The binder covers a patch of helices, strands and loops where aromatic and aliphatic side chains lie among charged ones. This surface belongs to a 4'-phosphopantetheinyl transferase family protein from Alteromonadaceae.

The target sequence is: MNSRQNYISSLPFLINHGQANWWGHPSLSQHFCEFNQEAYQDHLFDMFKVRCPETVKKSVVKRRSEFLAGRYCAQKALEELELDSPIIRIGQHREPIWPQGIMGAISHTTGLATAIVSNDPNVTGLGIDVELTVEPDTMDKIGKHIMPLENLDILHTKALLPQEVFTLIFSVKESFYKAAYPRVQRFFDFKAVNVVEFDVNERRITFKIAEKLCDTLQVGREVNGYYHRFSDDTWATLVCLD

The starting design, a 65-residue helical minibinder, is: DVEEFVMNIGSYTPEEIIEFLKEQGYDTSQIREYFKRYSESEVLKAIKLLLRGVIDLDEFEEILN

Backbone model:
Amino acid sequence: MNSRQNYISSLPFLINHGQANWWGHPSLSQHFCEFNQEAYQDHLFDMFKVRCPETVKKSVVKRRSEFLAGRYCAQKALEELELDSPIIRIGQHREPIWPQGIMGAISHTTGLATAIVSNDPNVTGLGIDVELTVEPDTMDKIGKHIMPLENLDILHTKALLPQEVFTLIFSVKESFYKAAYPRVQRFFDFKAVNVVEFDVNERRITFKIAEKLCDTLQVGREVNGYYHRFSDDTWATLVCLD
Amino acid sequence: DVEEFVMNIGSYTPEEIIEFLKEQGYDTSQIREYFKRYSESEVLKAIKLLLRGVIDLDEFEEILN
């Protein structure tokens, strides 16, 4: 192993991490982890006290590092709710299964993981999504399936590039899907919700439900999502249903 | 359930995603190449649309070609 590779592998796995206060929501506890996959080692599971399931042990380093970072974030977020030794199980589709009375969500992309949880019974749905800025060519190819692209001009903002606005709308719809799915329990299209306001000062995206999804999510209901810029090309969105 | 797979798609390797697509009846012969040519994030967005039935396979291939 050359000295340059030894030097890189000695860098810490967790580059930057901590409690996230991106949303200003008193009922939510969140932790984020910026992590270096090249510094991953299997013993970090024991060091961080994160259980490694057999299916993850057999996976590639990328998957093991992302799992470790995400579950560490979730563990830290639960500890902030004063839960001792929380256990987060894994469902049939690798979804996290939270302790009783807890709502939570985990999301990750290249080098960033975050987890958000709540024990507030008024939080009836919770979704978070982290995304890299979509390339303009990809936006042009997939955009018609997500939103009318002419609405990017109508939602005009000088603070964000068109592809950044598109990324946030894509991501907030993903966050809404995650928050709503446990109650809706069926597929619904990106067009089931329509963006009606994009407020850069509040970092808020308001959308209106366009088809009945369930008894509490009916046509015409307005739902707020929020966004946070983590870095130049990395974003997070949140939908919290009450 | 297809929707629970899609919501947790980031928890799967490309090989596992290809196997799931085969189970759903899709021709996956070019999907490994797409993961090599494009960022994982972009391929996953297109796969989500495909699995949700928003686009068909021809449209999926247009997005990635």
């Amino acid at each position: 192993m050359n000295s340059r590779q030894n030097y890189i592998s000695s860098l810490p796995f967790l580059i930057n991490h901590g409690q996230a206060n991106w949303w200003g929501h008193p009922s939510l506890s969140q932790h984020f982890c910026e992590f270096n996959q090249e510094a991953y080692q299997d013993h970090l599971f024991d060091m961080f006290k994160v259980r490694c399931p057999e299916t993850v042990k057999k996976s590639v380093v990328k998957r093991r590092s992302e799992f470790l970072a995400g579950r560490y974030c979730a563990q830290k977020a639960l500890e902030e709710l004063e839960l001792d030794s929380p256990i987060i199980r894994i469902g049939q589709h690798r979804e996290p299964i939270w302790p009783q009375g807890i709502m939570g969500a985990i999301s990750h992309t290249t080098g960033l993981a975050t987890a958000i949880v709540s024990n507030d019974p008024n939080v009836t749905g919770l979704g978070i999504d982290v995304e890299l800025t979509v390339e303009p060519d990809t936006m042009d190819k997939i955009g018609k399936h997500i939103m009318p692209l002419e609405n990017l001009d109508i939602l005009h903002t000088k603070a964000l590039l068109p592809q950044e606005v598109f990324t946030l709308i894509f991501s907030v719809k993903e966050s809404f899907y995650k928050a709503a799915y446990p109650r809706v329990q069926r597929f619904f299209d990106f067009k089931a919700v329509n963006v009606v306001e994009f407020d850069v000062n509040e970092r808020r995206i308001t959308f209106k439900i366009a088809e009945k999804l369930c008894d509490t999510l009916q046509v015409g209901r307005e739902v707020n999502g929020y966004y946070h810029r983590f870095s130049d090309d990395t974003w997070a969105t949140l939908v919290c249903l009450d | 359930d297809v929707e629970e797979f899609v919501m947790n798609i980031g928890s799967y390797t490309p090989e596992e995603i290809i196997e799931f697509l085969k189970e759903q009846g899709y021709d996956t012969s070019q999907i490994r190449e797409y993961f090599k040519r494009y960022s994982e994030s972009e391929v996953l967005k297109a796969i989500k649309l495909l699995l949700r039935g928003v686009i068909d396979l021809d449209e999926f291939e247009e997005i990635l070609n």

All structures and changes in binding are computed predictions, and none is confirmed by experiment. Each round alters the template, the best design so far. Substitutions are always in the binder.

Round 1 combines K45→Y and L49→I in helix 4, and is predicted to weaken binding. K45 forms a salt bridge with target E131 and lies against V134 and F170. Tyrosine keeps F170 and reaches I142, but gives up the bridge and V134. At position 49, isoleucine retains target I142 and loses F190. Either change could be responsible.

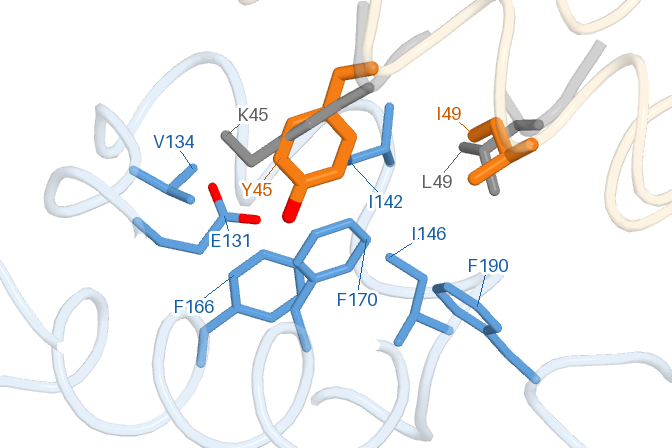
K45→Y and L49→I near target E131, I142, F170 and F190, with old side chains gray, new ones orange and target residues blue. The close-ups each come from a single predicted structure, whose polar contacts are dashed; the text follows the consensus of the predictions, so the two can differ.

Round 2, F5→S in helix 1, leaves predicted binding about the same. The phenylalanine only grazes target H93, while serine hydrogen-bonds to it. Neither contact appears decisive, and the template stays.

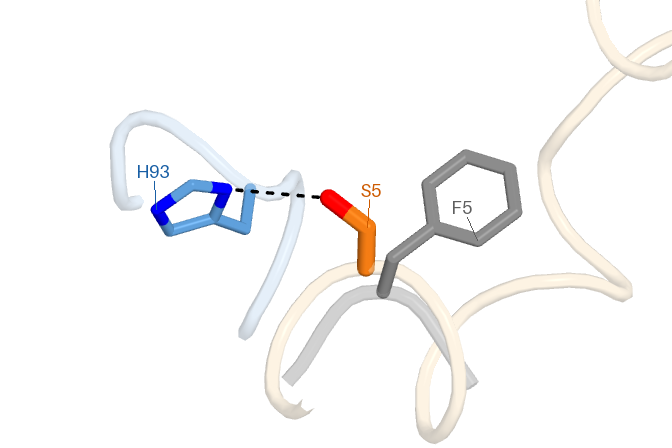
F5→S beside target H93.

With M7→L in round 3, the binder is predicted to bind more tightly. Both side chains rest on target Y177, K178 and Y181, so the contacts do not explain the gain. Leucine, less flexible and well suited to a helix, may settle there at a lower cost. This design becomes the template.

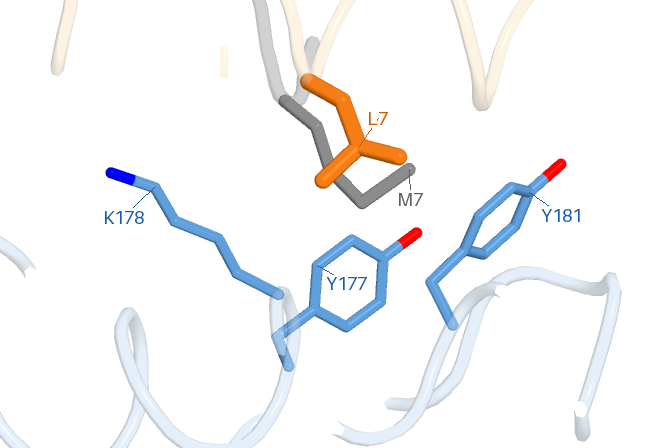
M7→L against target Y177, K178 and Y181.

Round 4 tries Y12→K, which is much less likely to bind, by the model. Y12, in the loop after helix 1, lies against target H93 and R94. Lysine preserves the hydrogen bonds to R63 and H93, but replaces the packing on R94 with a nearby positive charge. Repulsion and the missing ring probably both count, and Y12 is retained.

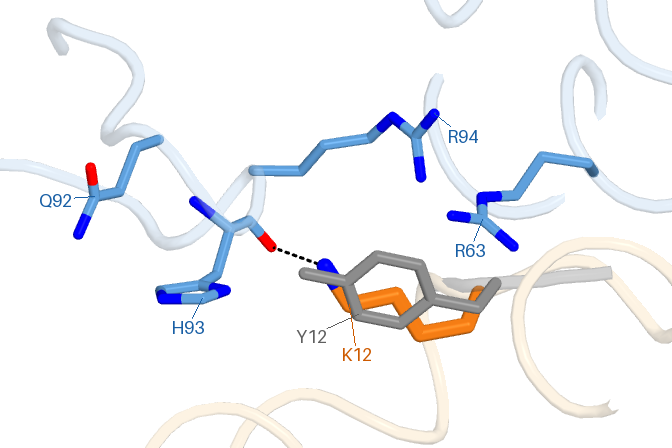
Y12→K near target R63, H93 and R94.

R52→N, in round 5, is predicted to weaken binding. The arginine reaches from helix 4 to pair with target E174 and lean on Y177 and F187. Short, neutral asparagine keeps only F187, suggesting that reach and charge both matter. R52 stays.

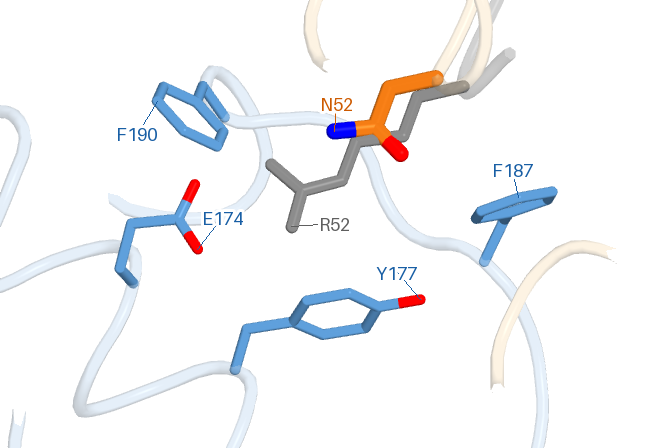
R52→N with target E174, Y177 and F187.

Round 6 makes K45→L, and the design is predicted to bind more weakly. Leucine touches target I142 and F170 but loses V134 and the salt bridge to E131. Hydrophobic contact apparently cannot replace what lysine offers, so the substitution is dropped.

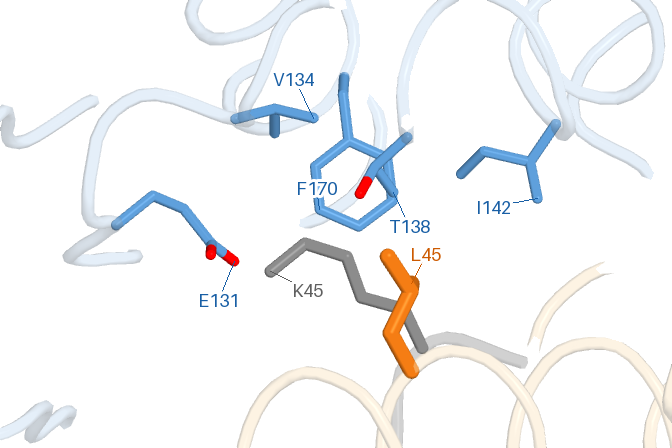
K45→L among target E131, V134, I142 and F170.

In round 7, E3→I makes little difference to predicted binding. Isoleucine keeps the glutamate's contacts with target Y181 and F187 and adds R186. This spot early in helix 1 seems to tolerate either chemistry, and the template keeps E3.

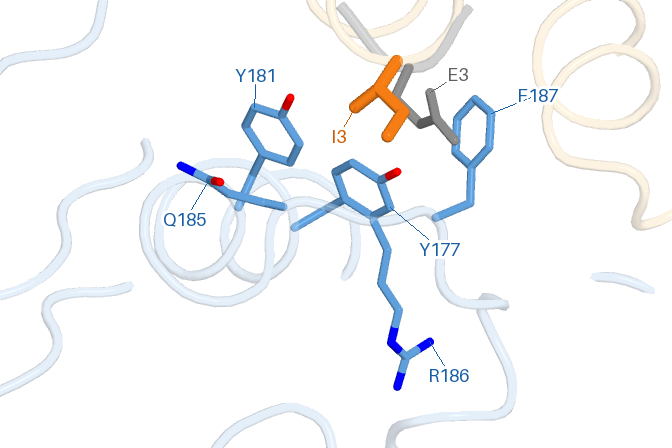
E3→I beside target Y181, R186 and F187.

K45→T follows in round 8 and is predicted to weaken binding greatly. Of the lysine's target partners, E131, V134 and F170, only F170 remains. Threonine lacks both charge and length, and its β-branch suits a helix poorly, which may explain the size of the loss. It is discarded.

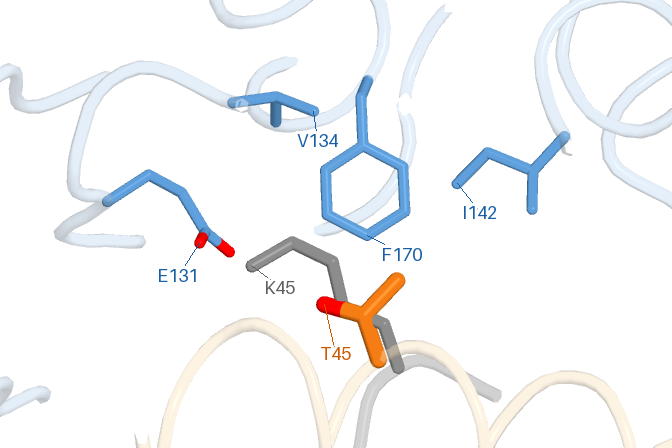
K45→T facing target E131, V134 and F170.

Round 9 pairs E16→R in helix 2 with E42→N in helix 4, giving a design far less likely to bind, by the model. In the template, E16 forms a salt bridge with target R94, and E42 hydrogen-bonds to target T138. The variant cannot be placed reliably, so its contacts are unknown. An arginine facing R94 is a plausible problem, but the two changes cannot be separated, and neither is kept.

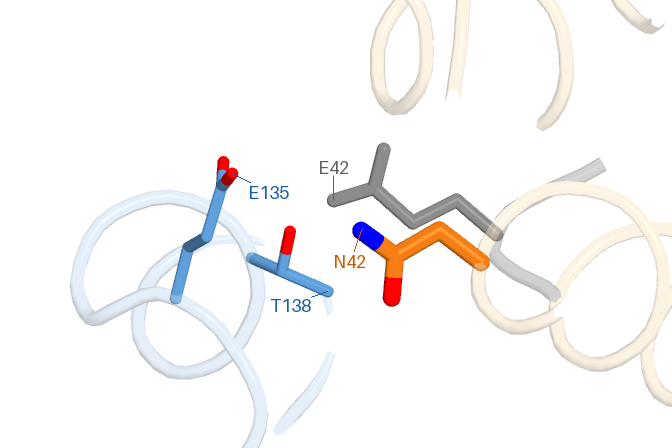
E42→N near target E135 and T138.

For K45→W in round 10, the prediction is weaker binding. Tryptophan hydrogen-bonds to target E131 and spreads over V134, I142, F166 and F170. The wider contact apparently fails to make up for the missing positive charge, and lysine remains.

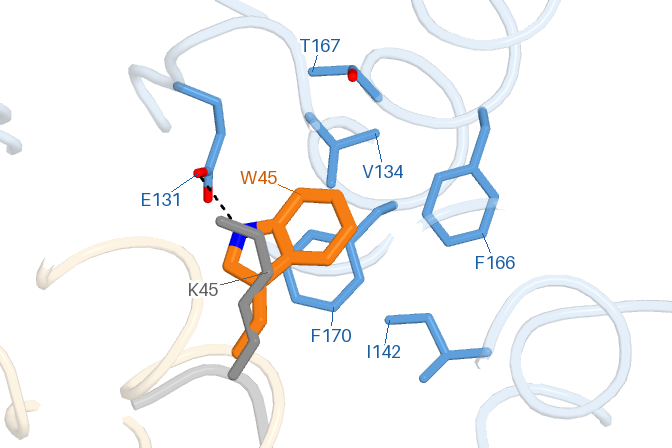
K45→W among target E131, V134, I142, F166 and F170.

Round 11, K48→E in helix 4, is predicted to bind much more weakly. A salt bridge with target E174 gives way to two negative charges side by side. Their repulsion is the likely cause, and the template is unchanged.

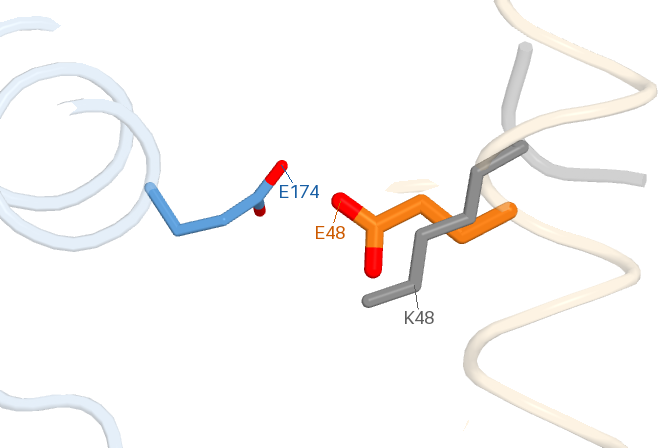
K48→E opposite target E174.

Round 12 introduces S11→N and N65→S, which together are predicted to strengthen binding. At the end of helix 1, asparagine keeps serine's contacts with target R94 and adds a hydrogen bond to the H93 backbone. Binder Y12 trades its own bond to that backbone for another with H93. At the C-terminus, S65 just brushes target K141, where N65 has no lasting contact. The rearranged hydrogen bonds are a plausible explanation, though neither substitution is tested alone. Both enter the template.

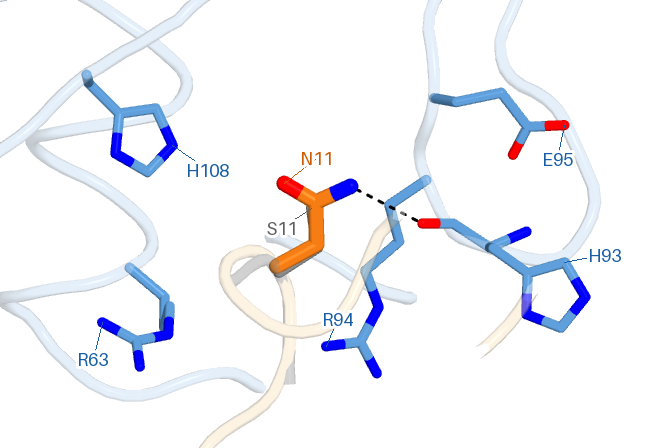
S11→N beside target H93 and R94.

L7→F in round 13 makes the design less likely to bind, by the model. Phenylalanine meets the same target residues as leucine, Y177, K178 and Y181, leaving the loss unexplained. The rigid ring may simply fit less well, and L7 is kept.

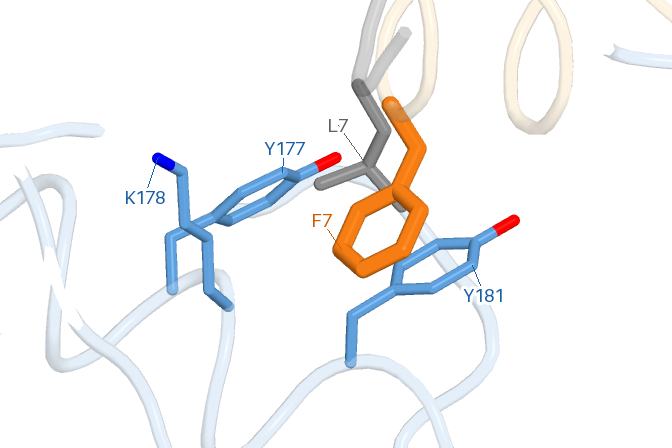
L7→F against target Y177, K178 and Y181.

Round 14 combines Y12→F and K48→L, with no appreciable change in predicted binding. F12 still lies on target H93 and R94 but loses the hydrogen bond to H93. L48 exchanges the salt bridge to target E174 for contact with F190. Unless the effects cancel, neither the hydroxyl nor this bridge is essential, perhaps because binder R52 also pairs with E174. The template stands.

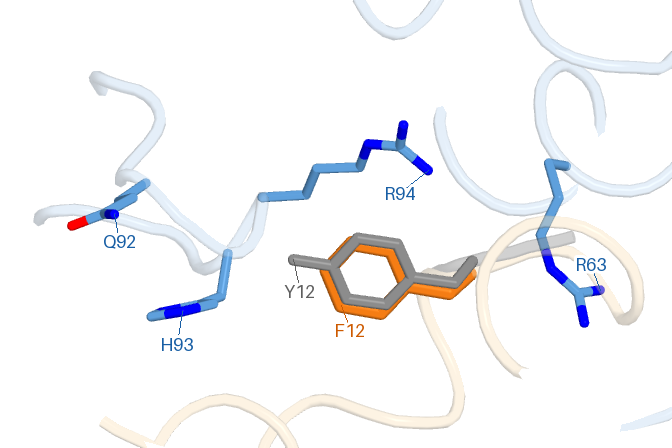
Y12→F near target R63, H93 and R94.

In round 15, N11→L with E40→Y is predicted to weaken binding sharply. Leucine gains contact with target H108 but loses asparagine's bond to the H93 backbone. Tyrosine, in helix 4, gives up a salt bridge with target R63 and finds no stable partner. Binder G10 and Y12 also lose their backbone bonds to R63, although L11 makes one. The disturbed polar network may be the cause, but neither substitution can be singled out. Both are dropped.

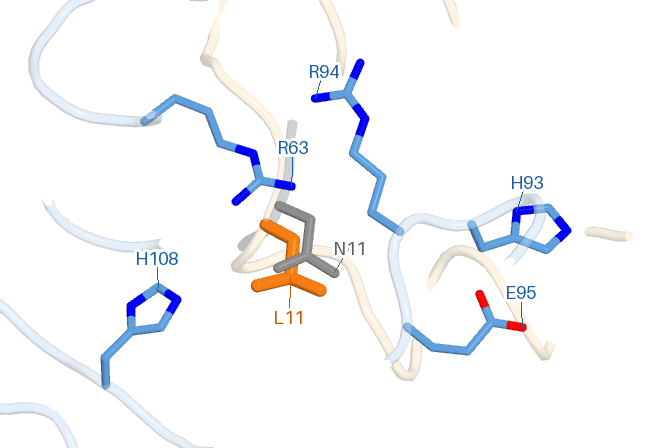
N11→L among target R63, H93, R94 and H108.

Round 16, K45→R, is predicted to bind more tightly and becomes the template. Arginine keeps the contact with target F170, yet does not form lysine's salt bridge with E131. Elsewhere, binder E40 pairs with target K62 and binder V54 hydrogen-bonds to target H145, while bonds to target T138 and K141 disappear. The contacts give no clear reason for the gain. Since every neutral replacement fares worse, a long, positive side chain seems to matter more than that particular bridge.

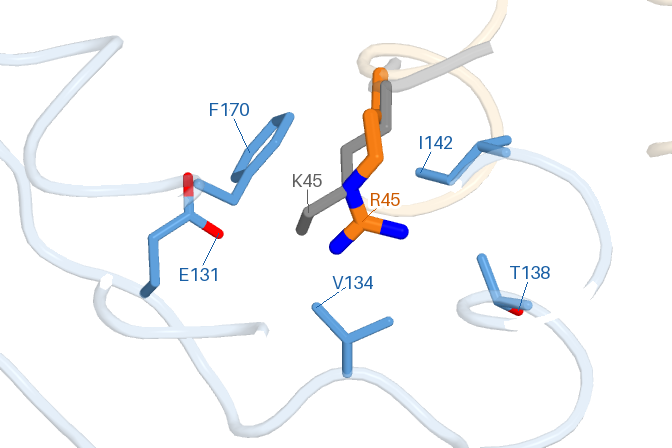
K45→R near target E131 and F170.

The best design overall carries M7→L, S11→N, K45→R and N65→S, and is predicted to bind much more tightly than the starting design.

Its sequence is: DVEEFVLNIGNYTPEEIIEFLKEQGYDTSQIREYFKRYSESEVLRAIKLLLRGVIDLDEFEEILS

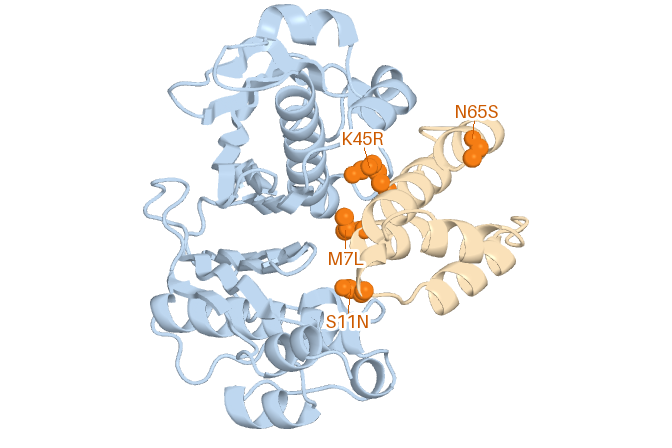
The whole final complex, with the target pale blue, the binder pale orange and the side chains that differ from the start as orange spheres.

The predictions favor an interface carried by helix 1, the loop after it and helix 4. Against target Y177, K178 and Y181, binder position 7 does best with leucine, ahead of methionine or phenylalanine. Around target R63, H93 and R94, they favor an aromatic ring at binder position 12. They also support asparagine at 11 and glutamates at 16 and 40, though that evidence comes only from paired substitutions.

On helix 4, the predictions favor long, positive side chains: arginine at 45 beside target F170, and arginine at 52 facing target E174. Lysine at 48 also suits E174, although leucine appears tolerable. Binder L49 supplies hydrophobic contact with target I142 and F190, while binder positions 3 and 5 seem permissive. The things to avoid are a positive charge next to target R94, a negative charge next to target E174, a short, neutral side chain at 52, and an uncharged one at 45, however many contacts it makes.